# Substitutions in a nanobody against a dienelactone hydrolase domain-containing protein

Target, a dienelactone hydrolase domain-containing protein from the Terrabacteria group: MQHTAKVAVMGYCMGGALTVLAAVHVSELDAAVCWYGVPPEAAGDTSTIAIPFQGHFALNDAFFPIDQADALEAKLEAGNVTYECYRYEAQHAFGNENNDIYDPVATQQAWERSLAFLSTHLLANPTANP

Starting nanobody, numbered sequentially: QVKLEESGGGSVQTGGSLRLTCAASGRTFDLAFMGWFRQAPGKEREFVSGILLLFDITGYADSVKGRFTISRDNAKNTVDLQMNSLKPEDTAIYYCAADEDDEGYSSSDYLAYWGQGTQVTVSS

All structures and binding effects described here were computed, not measured.

## Round 1: p.Leu52Phe and p.Ile57Leu

Swapping in p.Leu52Phe and p.Ile57Leu gave a much weaker predicted binder than the starting design, which remained the parent. Both original CDR2 residues had rested against the target's Met14, Phe63 and Phe64. The variant could not be placed reliably, so crowding of this hydrophobic patch was only a possible explanation.

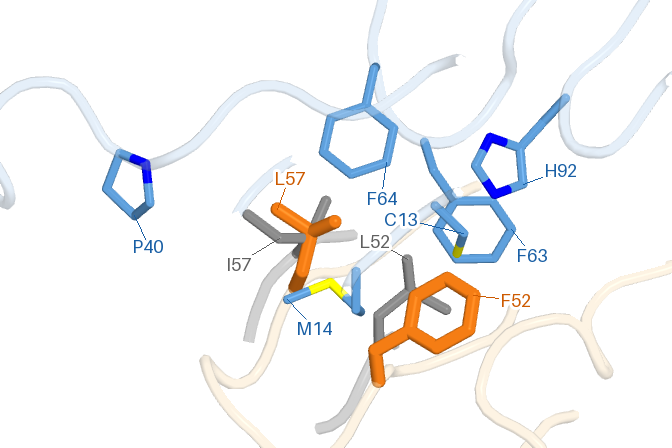
Substitutions p.Leu52Phe and p.Ile57Leu near target Met14, Phe63 and Phe64, with old side chains gray, new ones orange and target residues blue. The close-ups each come from a single predicted structure, whose polar contacts are dashed; only those that persist from model to model count as bonds in the text.

## Round 2: p.Leu52Gln and p.Thr58Val

In the predictions, p.Leu52Gln with p.Thr58Val appeared to compromise binding. Gln52 kept the target's Met14 and Phe63 but lost Phe64, suggesting that a polar amide suited this greasy surface poorly. Its CDR2 neighbor at position 58 only grazed the target before and after.

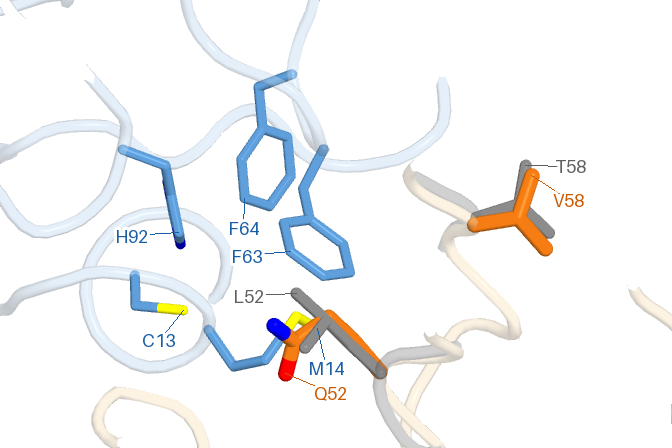
Substitutions p.Leu52Gln and p.Thr58Val near target Met14, Phe63 and Phe64.

## Round 3: p.Ile57Thr and p.Tyr110Arg

With p.Ile57Thr and p.Tyr110Arg, the binder was predicted to hold the target more firmly, and this became the parent. The smaller Thr57 gave up target Met14 but retained Phe63 and Phe64. In CDR3, Tyr110 had merely brushed target Asp100, whereas Arg110 lay against Asn98. Long, polar arginine plausibly suited that polar loop, though either substitution could have helped.

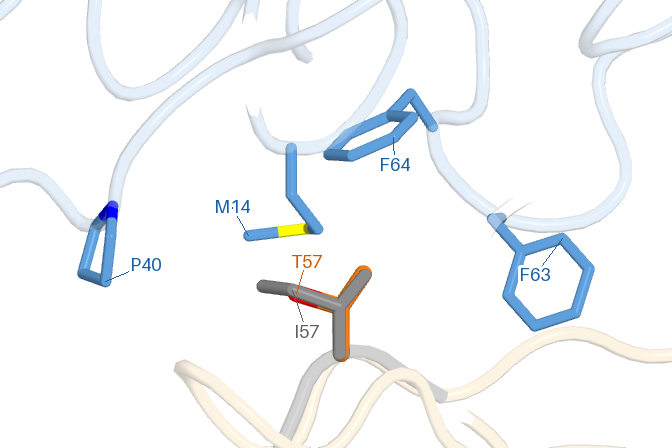
Substitution p.Ile57Thr near target Met14, Phe63 and Phe64.

## Round 4: p.Phe33Tyr and p.Tyr105Trp

Introducing p.Phe33Tyr and p.Tyr105Trp produced a stronger predicted binder, and both were carried forward. Tyr33 in CDR1 preserved the contact with target Phe63. Trp105 in CDR3 kept Phe63, His92 and the hydrogen bond to the His92 backbone, while trading Ile101 for Ala62. Binder Ser106 and Ser107 gained hydrogen bonds to target Asp100 and Asn99, respectively, so the larger ring may have reseated the loop.

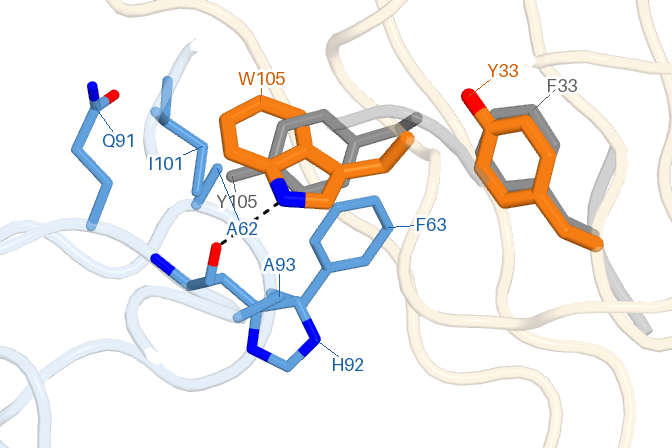
Substitutions p.Tyr105Trp and p.Phe33Tyr near target Ala62, Phe63, His92 and Ile101.

## Round 5: p.Phe55Tyr and p.Trp105Asp

Computationally, p.Phe55Tyr with p.Trp105Asp appeared to compromise binding severely. Tyr55 in CDR2 lost target Leu18, and Asp105 abandoned Phe63 and His92 for a hydrogen bond to Asn99. The serine hydrogen bonds just gained disappeared, and binder Asp109 approached the like-charged target Asp100. A small carboxylate probably could not replace a broad aromatic surface.

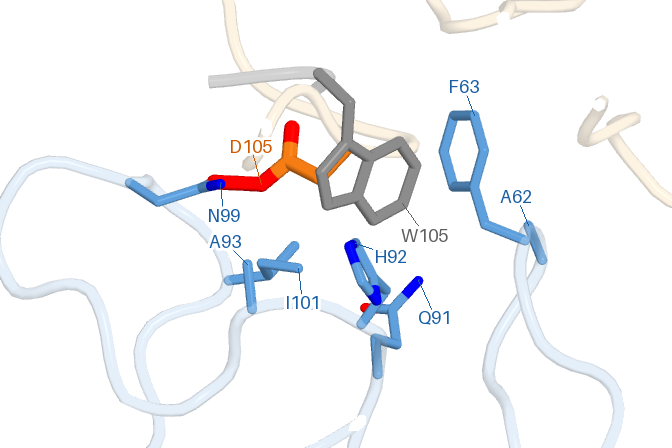
Substitution p.Trp105Asp near target Phe63, His92 and Asn99.

## Round 6: p.Gly50Ile and p.Arg110Gln

Carrying p.Gly50Ile and p.Arg110Gln, the binder was predicted to hold far less firmly. In the parent, Gly50 of CDR2 skimmed target Phe63, while Arg110 lay against Asn98 and hydrogen-bonded to its backbone. No dependable complex emerged, leaving added bulk at 50 and the lost arginine as unconfirmed causes.

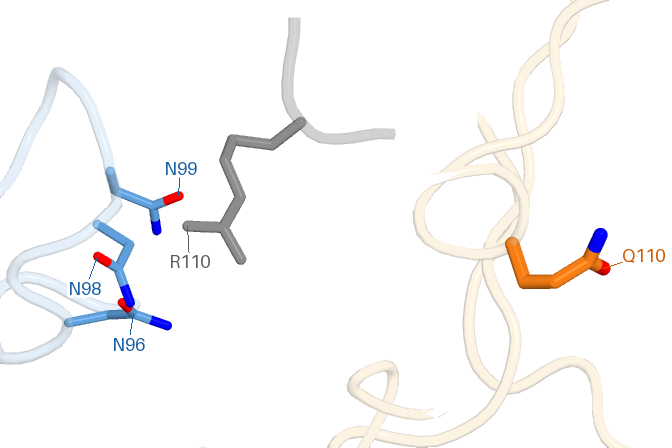
Substitution p.Arg110Gln near target Asn96, Asn98 and Asn99, with the variant laid onto the parent's pose.

## Round 7: p.Gly104Ile and p.Ser108Val

Adding p.Gly104Ile and p.Ser108Val in CDR3 yielded a stronger predicted binder, the next parent. Gly104 had hardly reached target Asn99, but Ile104 settled against Asn98. Position 108 made no lasting contact in either form, and binder Ser107 lost its bond to Asn99. Extra packing or a stiffer loop may have explained the gain.

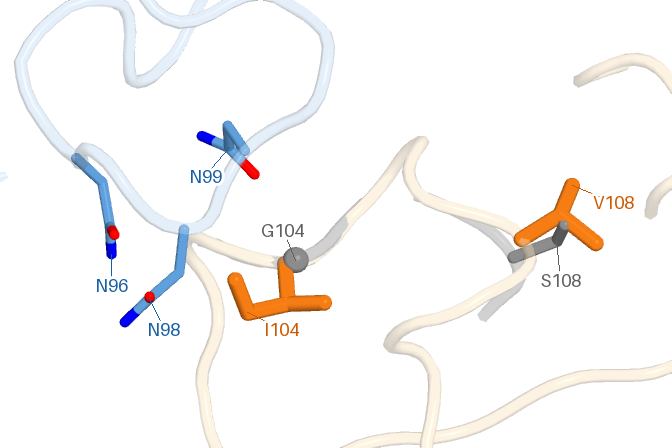
Substitutions p.Gly104Ile and p.Ser108Val near target Asn98 and Asn99.

## Round 8: p.Leu52Ala and p.Ser107Ile

In the model, p.Leu52Ala with p.Ser107Ile appeared to weaken binding sharply. Ala52 touched only target Met14, losing both phenylalanines. Ile107 leaned on Asn99 but, lacking a hydroxyl, forfeited the serine's hydrogen bonds to Asp100. Larger, polar and smaller replacements had now all accompanied losses at 52, suggesting that leucine fitted well there.

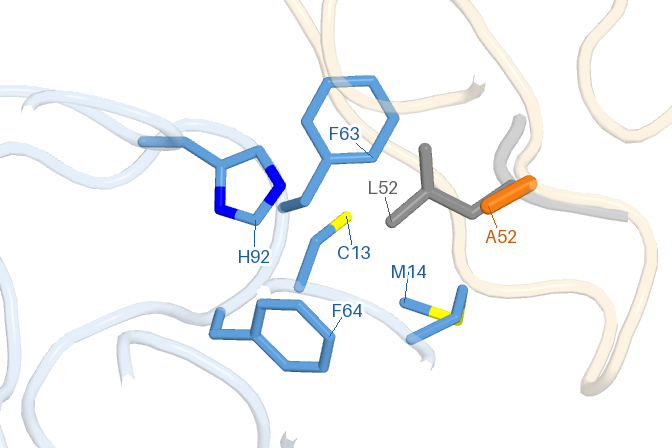
Substitution p.Leu52Ala near target Met14, Phe63 and Phe64.

## Round 9: p.Glu103His and p.Ser106Ala

With p.Glu103His and p.Ser106Ala in CDR3, the binder's predicted hold was much looser. His103 kept the glutamate's hydrogen bond to target Tyr36 and even added contact with Tyr12, so its contacts did not explain the drop. Ala106 touched target Ile101 but lost the hydrogen bond to Asp100, a possible cost.

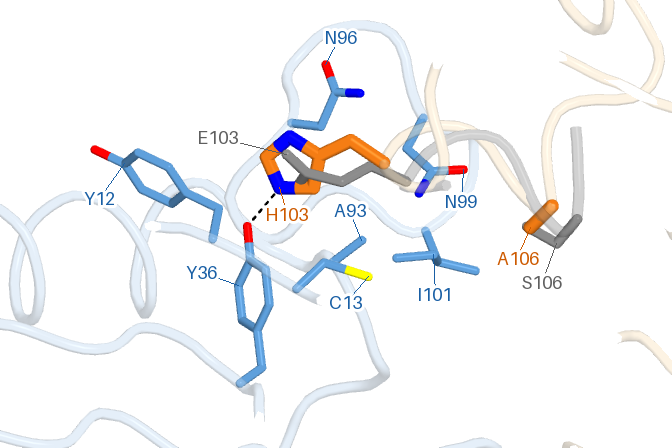
Substitutions p.Glu103His and p.Ser106Ala near target Tyr12, Tyr36, Asn96 and Ile101.

## Round 10: p.Ile104Gly and p.Trp105Tyr

Reverting through p.Ile104Gly and p.Trp105Tyr left a weaker predicted binder. Tyr105 reproduced the tryptophan's contacts with target Phe63 and His92, whereas Gly104 lost Asn98. This fitted a useful role for Ile104 without isolating it.

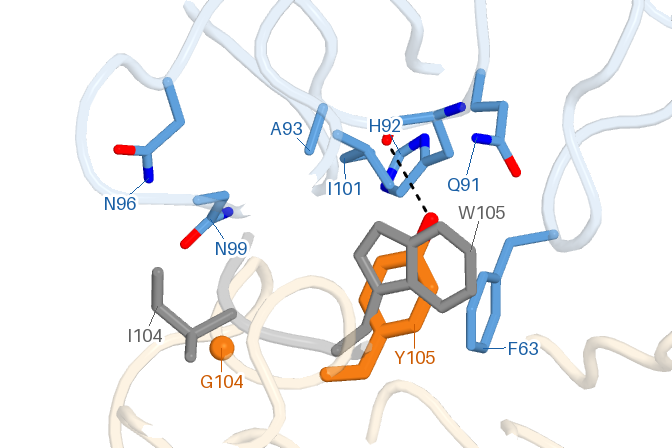
Substitutions p.Trp105Tyr and p.Ile104Gly near target Phe63, His92 and Asn99.

## Round 11: p.Thr58Val and p.Glu103Lys

By prediction, p.Thr58Val with p.Glu103Lys appeared to impair binding. Val58 again stayed marginal. Lys103 retained target Ala93 and Asn96 and touched Cys13, but lost Tyr36. Its amine, unlike a carboxylate, could not accept a hydrogen bond from that tyrosine, which may have mattered.

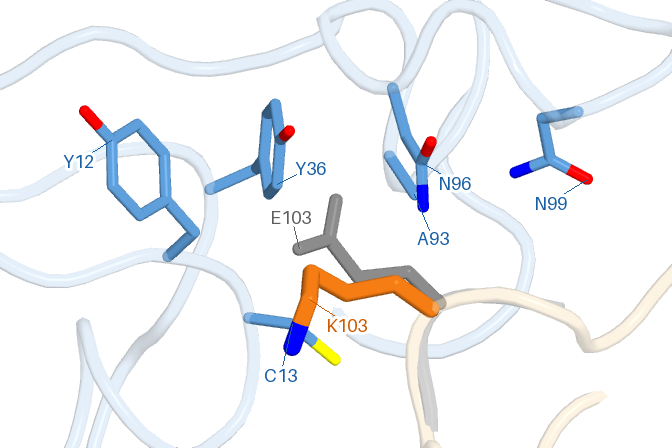
Substitution p.Glu103Lys near target Cys13, Tyr36, Ala93 and Asn96.

## Round 12: p.Leu54Tyr and p.Glu103Tyr

Bearing p.Leu54Tyr and p.Glu103Tyr, the binder was expected to grip far less firmly. Tyr54 in CDR2 preserved the contacts with target Met14 and Leu18. Tyr103 lost Tyr36 and Ala93, and binder Ile104 slipped off Asn98, suggesting that the ring fitted the glutamate's site poorly.

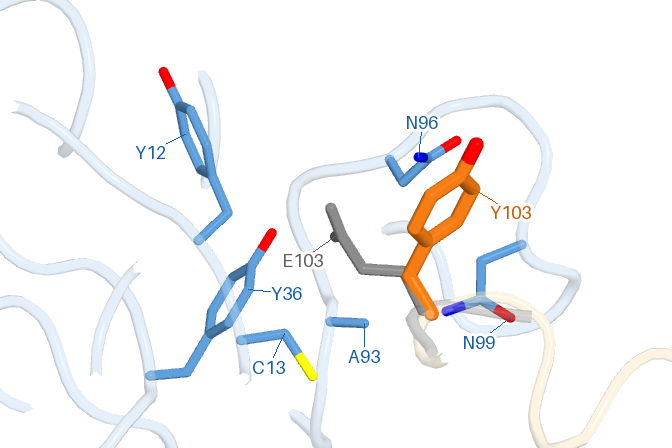
Substitution p.Glu103Tyr near target Tyr36, Ala93 and Asn96.

## Round 13: p.Glu103Val and p.Ser106Asn

Swapping in p.Glu103Val and p.Ser106Asn made a far weaker predicted binder. Short, nonpolar Val103 lost target Tyr36 and Ala93, and Asn106 lost the hydrogen bond to Asp100. Binder Asp102, Ile104 and Ser107 also shed interactions, as though the disturbance had spread along CDR3.

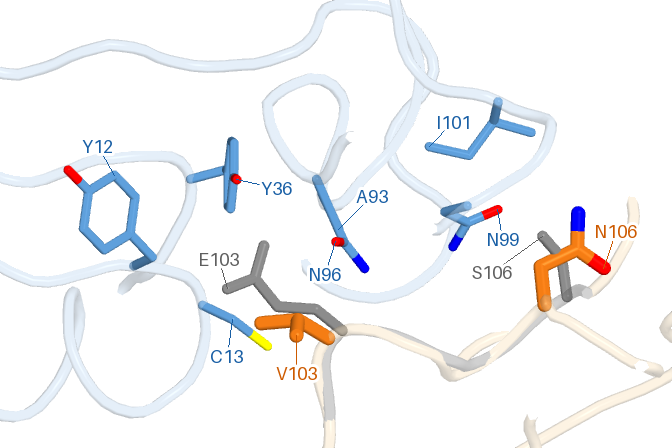
Substitutions p.Glu103Val and p.Ser106Asn near target Tyr36, Ala93, Asn99 and Ile101.

## Round 14: p.Phe55Ile and p.Asp102Leu

In the calculations, p.Phe55Ile with p.Asp102Leu appeared to damage binding badly. Phe55 had spanned target Met14, Leu18, Leu21 and Pro40, but Ile55 reached only Met14, so hydrophobicity alone seemed insufficient. Leu102 in CDR3 kept Cys13 but lost Met14, including the hydrogen bond to its backbone.

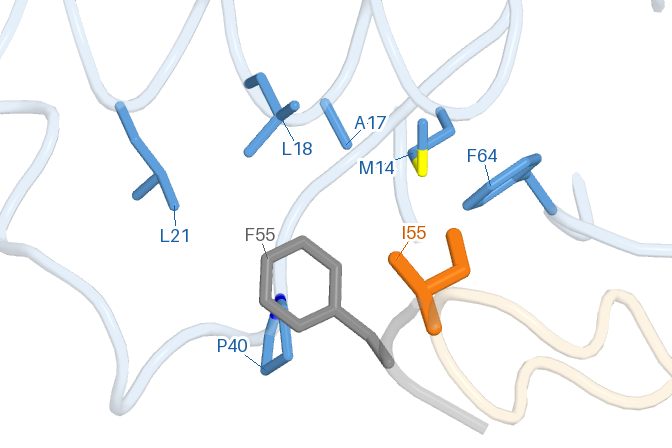
Substitution p.Phe55Ile near target Met14, Leu18, Leu21 and Pro40.

## Round 15: p.Asp102Leu and p.Ser106His

With p.Asp102Leu and p.Ser106His, the modelled hold was much weaker. His106 still hydrogen-bonded to target Asp100, and Leu102 touched both Cys13 and Met14. The bond to the Met14 backbone was again missing, suggesting that the aspartate's carboxylate mattered, although the bulkier histidine may also have contributed.

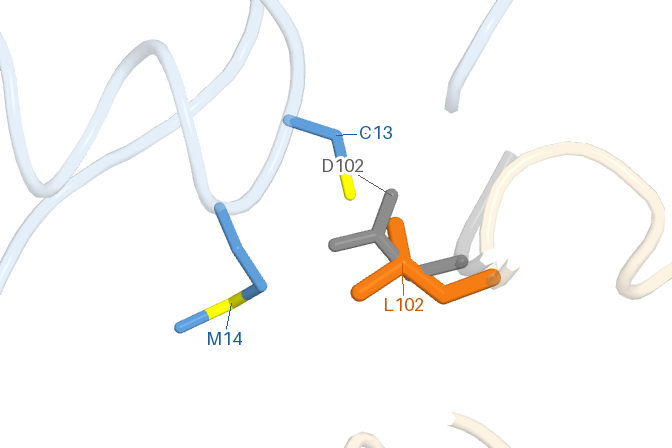
Substitution p.Asp102Leu near target Cys13 and Met14.

## The resulting design

The round 7 design was the best overall, with a confidently modelled interface and far better predicted binding than the start. It carried p.Phe33Tyr, p.Ile57Thr, p.Gly104Ile, p.Tyr105Trp, p.Ser108Val and p.Tyr110Arg.

Final sequence: QVKLEESGGGSVQTGGSLRLTCAASGRTFDLAYMGWFRQAPGKEREFVSGILLLFDTTGYADSVKGRFTISRDNAKNTVDLQMNSLKPEDTAIYYCAADEDDEIWSSVDRLAYWGQGTQVTVSS

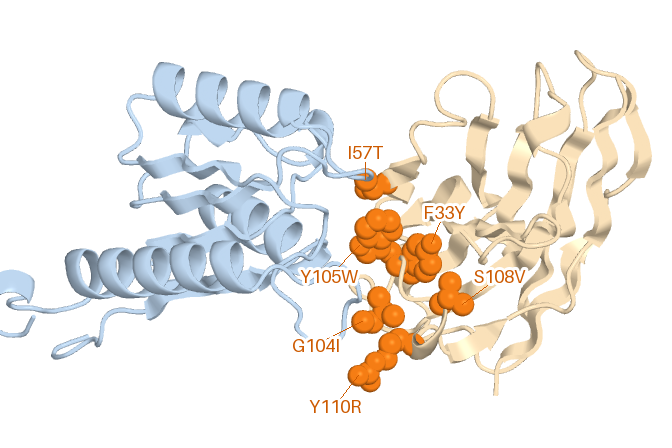
The final complex, with the target pale blue, the binder pale orange and side chains differing from the start as orange spheres.

## What the target wants from a binder

Substitutions came in pairs, so individual preferences remained inferences. On the target's hydrophobic surface, the predictions favored binder Leu52 against Met14, Phe63 and Phe64, Leu54 against Met14 and Leu18, and Phe55 extending to Leu21 and Pro40. Binder Tyr33, framework Phe47, Thr57 and Trp105 surrounded target Phe63, with the tryptophan also bonding to the His92 backbone.

At polar sites, they favored binder carboxylates at 102 and 103, bonding to the target's Met14 backbone and Tyr36. Small hydroxyls at 106 and 107 suited target Asp100, while Ile104 and Arg110 covered Asn98.

The predictions argued against resizing Leu52 or making it polar, adding bulk at binder position 50, replacing Phe55, losing the aromatic ring at 105, or exchanging the acids and serines that anchored CDR3.